# Tuning a minibinder against Immunity protein 48

The target is Immunity protein 48 from Bacillota, or possibly one domain of it.

Target sequence: MKENTVNEAIEMVDKFLSLVTIDLDDDLDKQLVAAYIFGMLNGKAHEELIQPTDVQALMIRIGIDKLSYPTETAYQMTQFMIDATDREFHPTVNDIIHRGIEAYYLFVEKNYDKLVGDFKYIIETIKQE

Starting binder: MRKSFKEYLMMEYGLTEEEFDKFKEFNRKLGEKAVKFLEENGHDWELFYEFFREEWEKFLKKL

Backbone model:
């Protein structure tokens, strides 16, 4: 068992959030960053064999502690992300989740410039439509 | 290209498409219990994760 794996996931998310700029009053910003973070957590879970329910629990915690979601909304957001792992449910969010999976590997490589650039590109692209 | 979350979960735990649908329903119900857990216990994250791990083990045994 990797007793510090959950702490590493929280530290990863904290570091990522320190590198990017999001408007916590903008629901779209929150949804996009949540999807990207969910992808990063899934990348870590795949590599370290973290149980899927740990990913769910982490995402709920992050929603509450980092993204200012009320508790009920954090669970609903997390369920939405799990549903969006099926591309047919929400192709755009699914794509963001998968870019988040790749972002986990950029994070591990400490390629923060590319990580930040990827996230900024996504936000700018979605908001400019 | 990495595996999608669905592909990863199905392959790692040997789930069929039907069993993945059951997992989504299980997750929805677990999320509802999680809200109640947080209201009753506060943000004791270690206890929260242990609760989730126990529920996951129960789910796997029922498949």
């Amino acid at each position: 068992m990797k007793e510090n794996t959950v702490n590493e996931a929280i530290e990863m998310v904290d570091k990522f959030l320190s590198l990017v700029t999001i408007d916590l009053d903008d629901d779209l910003d929150k949804q996009l960053v949540a999807a990207y973070i969910f992808g990063m957590l899934n990348g870590k879970a795949h590599e370290e064999l973290i149980q899927p329910t740990d990913v769910q629990a982490l995402m709920i915690r992050i929603g509450i502690d980092k993204l200012s979601y009320p508790t009920e909304t954090a669970y609903q957001m997390t369920q939405f992300m799990i549903d969006a792992t099926d591309r047919e449910f929400h192709p755009t969010v699914n794509d963001i989740i998968h870019r988040g999976i790749e972002a986990y590997y950029l994070f591990v490589e400490k390629n923060y410039d590319k990580l930040v650039g990827d996230f900024k590109y996504i936000i700018e692209t979605i908001k400019q439509e | 290209m990495r595996k999608s979350f669905k592909e990863y979960l199905m392959m790692e735990y040997g789930l069929t498409e039907e069993e993945f649908d059951k997992f989504k329903e299980f997750n929805r119900k677990l999320g509802e219990k999680a809200v109640k857990f947080l209201e009753e216990n506060g943000h004791d994250w270690e206890l929260f994760y242990e609760f989730f791990r126990e529920e996951w083990e129960k789910f796997l045994k029922k498949l």

All structures and effects on binding described here come from computation, not from laboratory measurement.

## The binder's third helix and N-terminal loop

What does Y49A, in the binder's third helix, do? Computed binding goes up sharply, and this mutant becomes the current lead. Tyrosine lies against target V6, A57 and L58 and hydrogen-bonds to R61, whereas alanine only grazes target D54 and A57. Losing contacts hardly explains a gain, but the bulky ring may keep the binder from settling well.

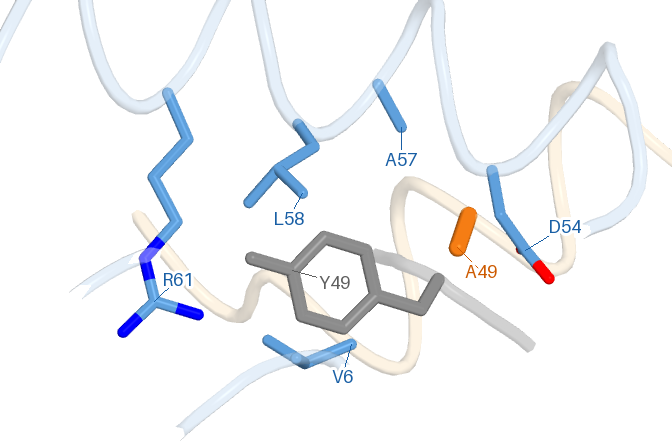
Y49A near target V6, A57, L58 and R61, with the old side chain gray, the new one orange and target residues blue. Each close-up shows one of several predicted models, with close polar atoms joined by dashes; some don't hold up in repeat predictions, and the text doesn't count them.

How does R2Q fare in the binder's N-terminal loop? It is predicted to be tolerated, and the current lead stays. Arginine touches target I101, forms a salt bridge with E102 and hydrogen-bonds to Y105. Glutamine keeps the I101 contact and hydrogen-bonds to E102, suggesting that the charge is dispensable.

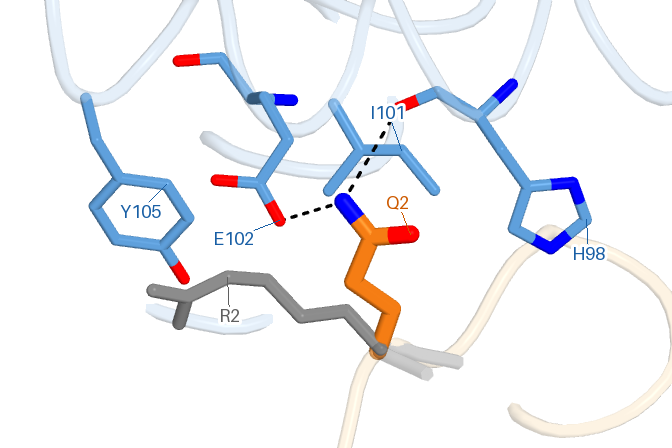
R2Q beside target I101, E102 and Y105.

## Around target P52, T71, I60 and D86

What follows from L9I in the binder's first helix? Computed binding goes down steeply. Both isomers rest on target P52, so that contact does not explain the drop. Isoleucine branches next to the backbone, which may suit this helical site poorly.

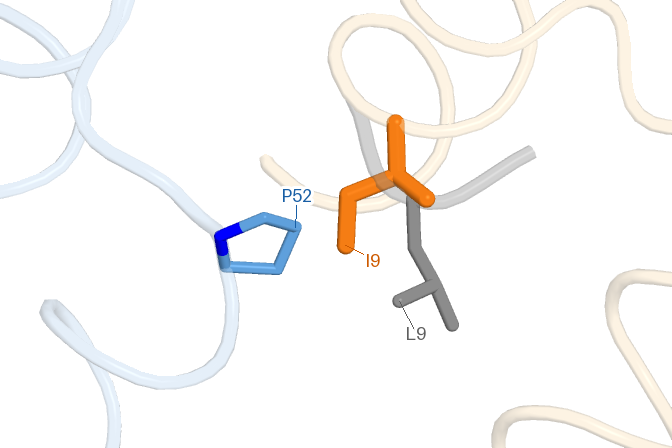
L9I against target P52.

What is the effect of L38Q in the binder's second helix? The mutation is predicted to be damaging. Glutamine keeps leucine's contact with target T71 and adds a hydrogen bond to target Y75, but binder N27 loses its own hydrogen bonds to that tyrosine. The new bond may come at the expense of a better network.

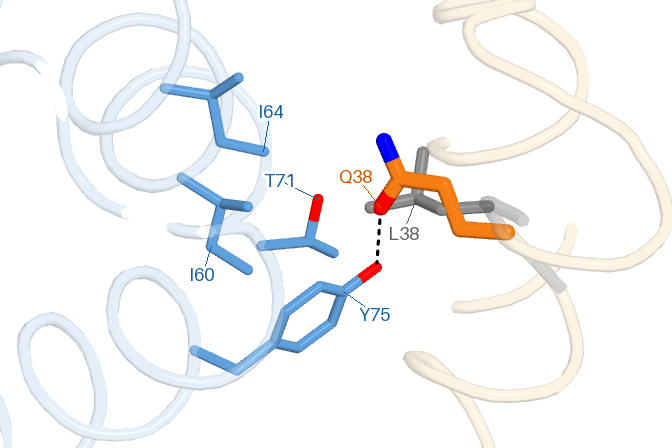
L38Q with target T71 and Y75.

How does the binder's third helix take F48W? Computed binding goes down. Phenylalanine sits on target A57 and I60, while tryptophan sits on I60 and R61. The larger ring may fit less well beside A57.

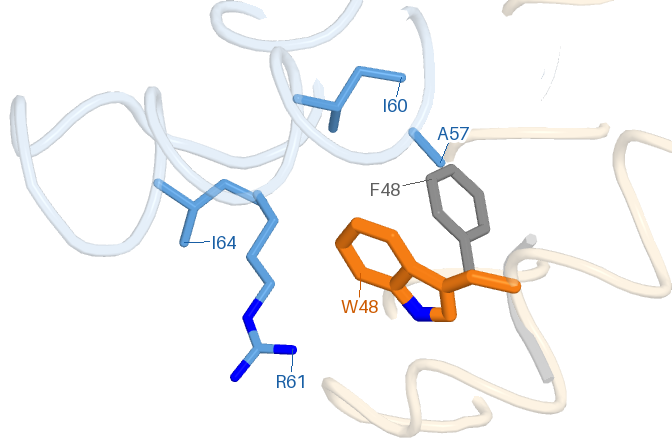
F48W among target A57, I60 and R61.

What happens with K6R in the binder's first helix? This swap is predicted to be severely damaging. Both side chains form a salt bridge with target D86, but only lysine also leans on target T85, with a backbone hydrogen bond. Keeping the charge is apparently not enough without that fit.

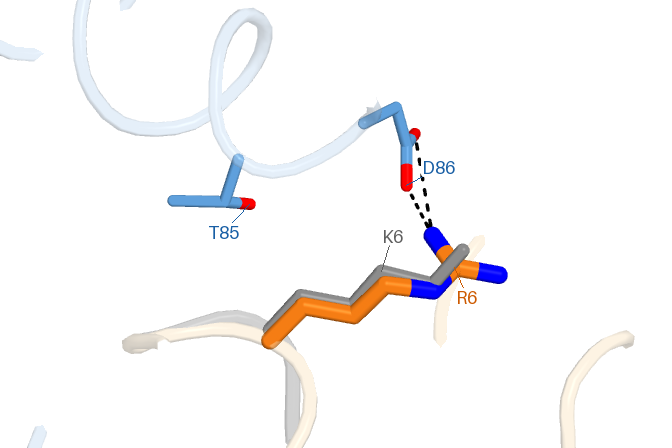
K6R next to target T85 and D86.

And L9E, in the same helix? Computed binding falls. Glutamate scarcely reaches target P52, where leucine rests, and the binder shifts, with its R2 losing contacts to target I101, E102 and Y105. A charged group is probably a poor partner for the nonpolar proline ring.

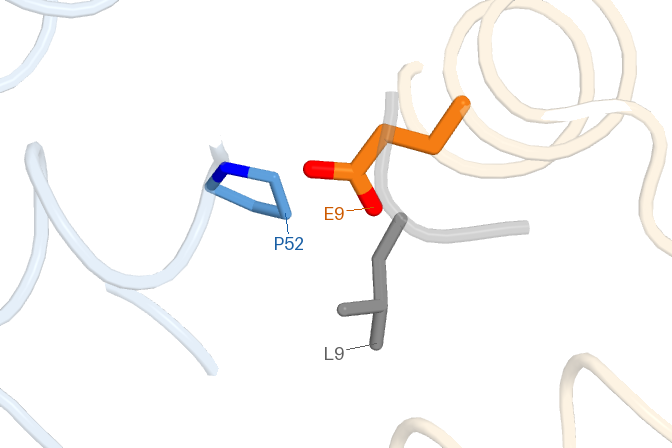
L9E near target P52.

What does H43D do in the loop between the binder's second and third helices? It sends computed binding far down. Histidine brushes target I64, D65 and T71, while aspartate makes no lasting contact. Repulsion from the acidic D65 is a plausible cause.

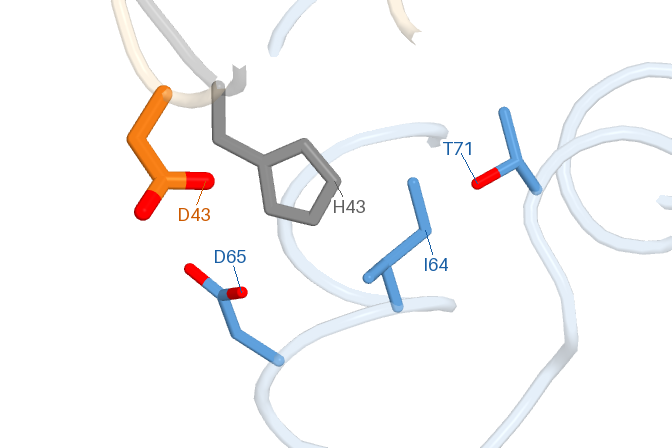
H43D with target I64, D65 and T71.

## The target's P52 to A57 stretch and its neighbours

How does F5I play out in the binder's first helix? The predicted damage is large. Phenylalanine nestles among target F38, P52, V55 and I82. With isoleucine the binder repositions, and the side chain meets target T85, I97 and H98 instead. The aromatic ring seems to anchor the binder in a hydrophobic pocket.

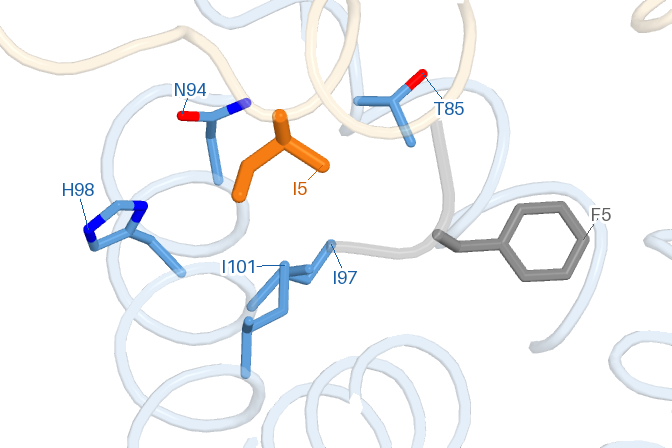
F5I near target T85, I97 and H98, with the old binder laid onto the new pose.

What comes of L9M, also in the first helix? Computed binding goes up, and L9M joins Y49A in the current lead. Methionine touches target P52 as leucine does, while binder V35, E39 and W56 gain contacts with target Y75, T71 and Q56, respectively. A flexible, unbranched, nonpolar chain may let the helices seat better, and neither isoleucine nor glutamate offers that combination.

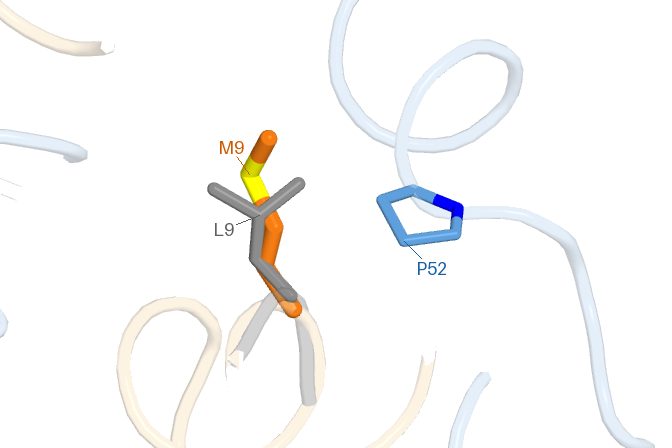
L9M against target P52.

How does W56L in the binder's third helix compare? Computed binding holds about level, so the current lead is unchanged. Tryptophan spans target P52, T53 and Q56, whereas leucine reaches only T53. The ring's extra coverage may add little, or new contacts elsewhere may offset its loss.

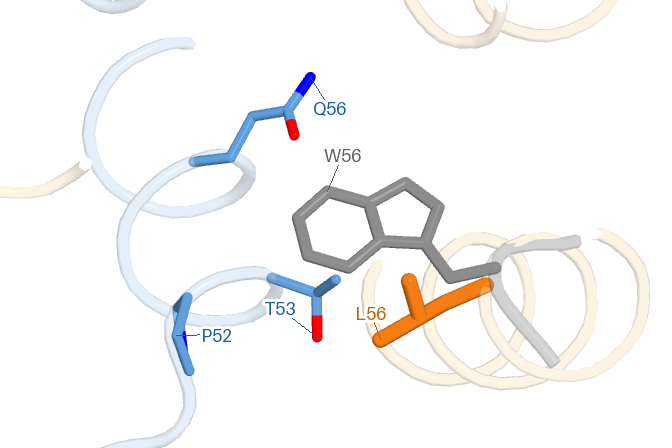
W56L over target P52, T53 and Q56.

What about F52L, one turn earlier in that binder helix? It is predicted to be advantageous, and the current lead becomes L9M/Y49A/F52L. Leucine retains phenylalanine's contacts with target T53, Q56 and A57 but gives up I60 and Y75. Binder W45 now reaches target I60, and binder H43 hydrogen-bonds to target T71, so the smaller side chain may let this helix settle closer.

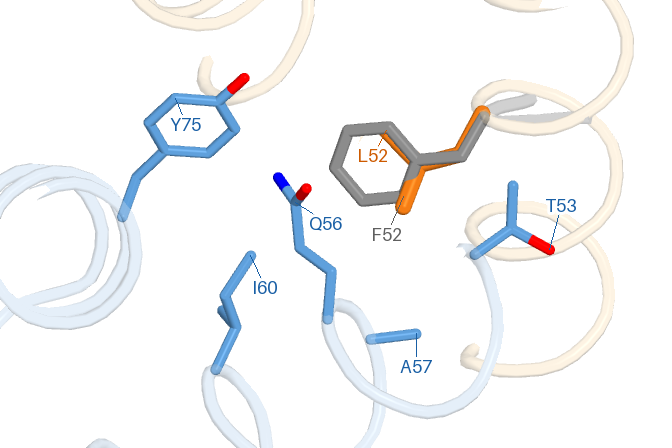
F52L among target T53, Q56, A57, I60 and Y75.

Where does N27Q, in the binder's second helix, take computed binding? It goes down. Asparagine hydrogen-bonds to target Q56, Y75 and Q79. Glutamine keeps the Q56 bond and a backbone bond to Y75 but loses the others, probably because its extra methylene moves the amide out of position.

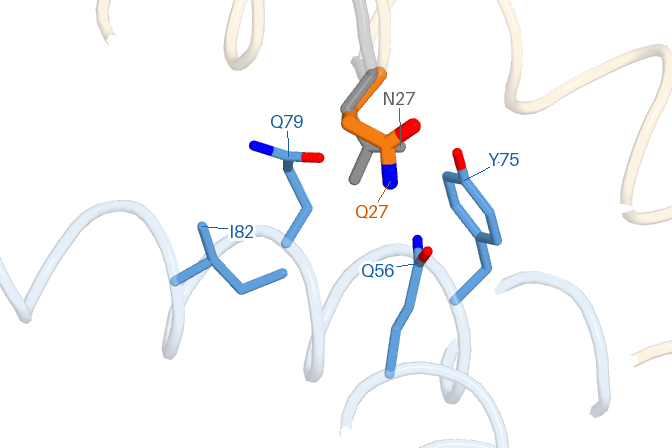
N27Q facing target Q56, Y75 and Q79.

## Near target R61, H98 and the T71 helix

What is the result of W45V in the binder's third helix? The mutation is predicted to be tolerated, though it is not carried forward. Tryptophan lies on target I60, R61 and I64, while valine meets target V6, A57, L58 and R61. One largely nonpolar patch appears to substitute for another.

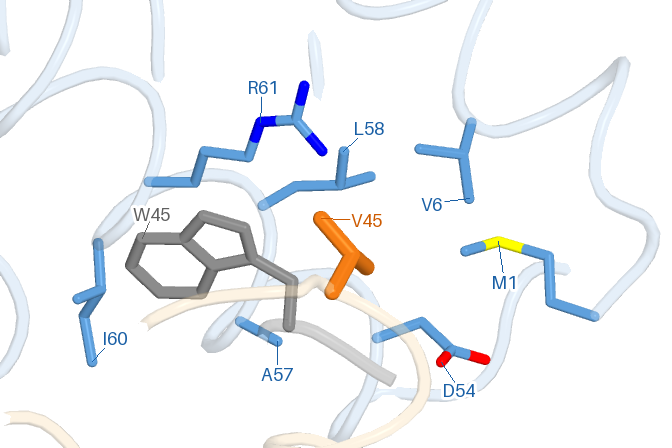
W45V with target V6, A57, L58, I60 and R61.

How does the binder's N-terminal loop respond to S4H? Computed binding drops a long way. Serine tucks against target T85, but histidine only skims target H98. The binder moves, and its M1 and R2 lose contacts with target H98, I101 and E102. There may be too little room for a ring beside T85.

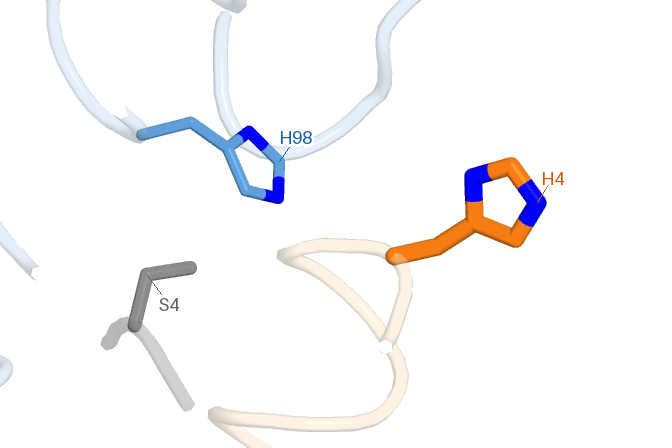
S4H near target H98, with the old binder laid onto the new pose.

What does H43N do in the loop before the binder's third helix? Computed binding hardly moves, and the current lead stands. Histidine's hydrogen bond to target T71 disappears and asparagine merely brushes target I64, so that bond seems to contribute little.

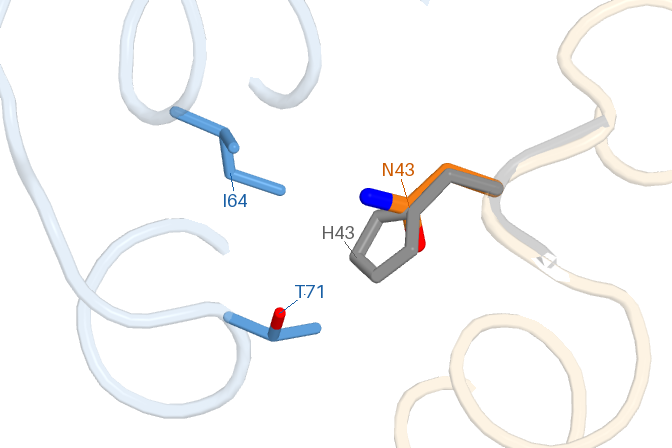
H43N beside target I64 and T71.

And H43L, at the same binder position? It is predicted to be tolerated, without displacing the current lead. Leucine trades the hydrogen bond to target T71 for a faint touch. Since both neutral replacements are accepted, aspartate's charge looks like its problem, although that mutant comes from an earlier lead.

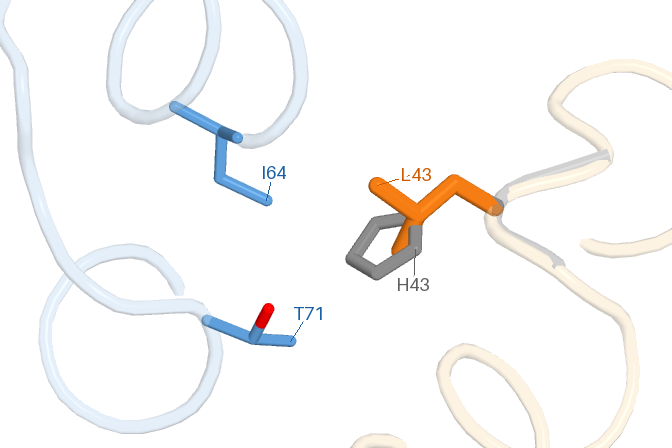
H43L beside target I64 and T71.

How does G31E fare in the binder's second helix? Computed binding stays about the same, and glycine is kept. Glycine lies just within reach of target Y75. Glutamate presses on target Y75 and Q76 and hydrogen-bonds to the latter, but it also approaches the target's acidic E72, which may cancel the gain.

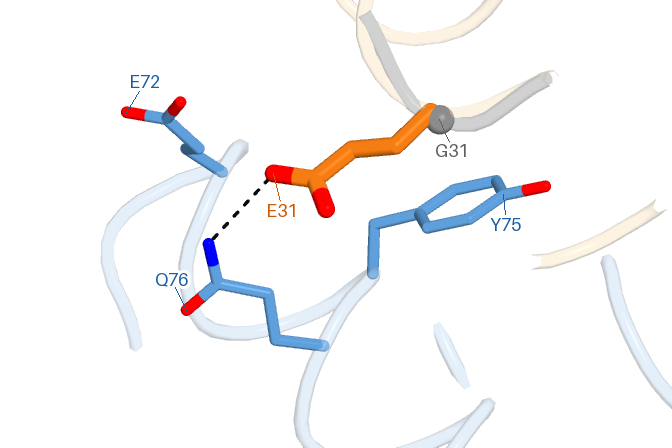
G31E among target E72, Y75 and Q76.

## The interface as a whole

The best design in the series is L9M/Y49A/F52L, with computed binding far above that of the start and a confidently predicted interface.

Final binder: MRKSFKEYMMMEYGLTEEEFDKFKEFNRKLGEKAVKFLEENGHDWELFAEFLREEWEKFLKKL

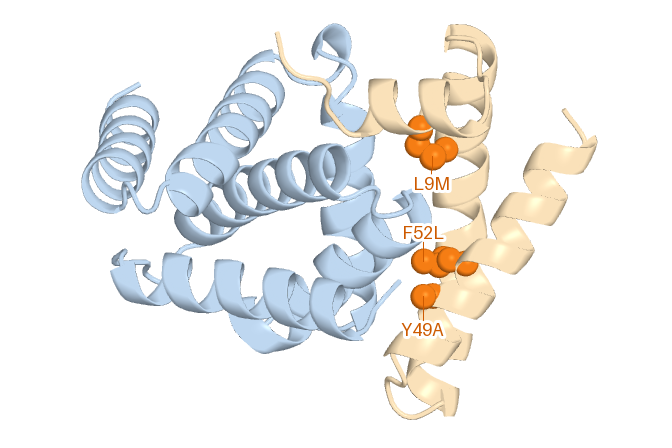
The final complex, with the target pale blue, the binder pale orange and the side chains changed by L9M/Y49A/F52L as orange spheres.

The predictions favor a binder anchored by its first helix. That means an aromatic F5 in the pocket formed by target F38, P52, V55 and I82, a lysine at position 6 against target T85 and D86, and a flexible nonpolar M9 on target P52. Just before this helix, a small serine suits binder position 4. In the second helix, the short amide of N27 links target Q56, Y75 and Q79, and nonpolar L38 rests on target T71.

Along the binder's third helix, the predictions favor modest bulk near target A57: alanine at 49, leucine at 52, and phenylalanine over tryptophan at 48. Binder positions 2, 31, 45 and 56 accept the replacements tried, and position 43 accepts the neutral ones. The changes to avoid in the binder are acidic residues at 9 or 43, isoleucine at 5 or 9, a bulky ring at 4, a polar amide at 38, and longer look-alikes at 6 or 27.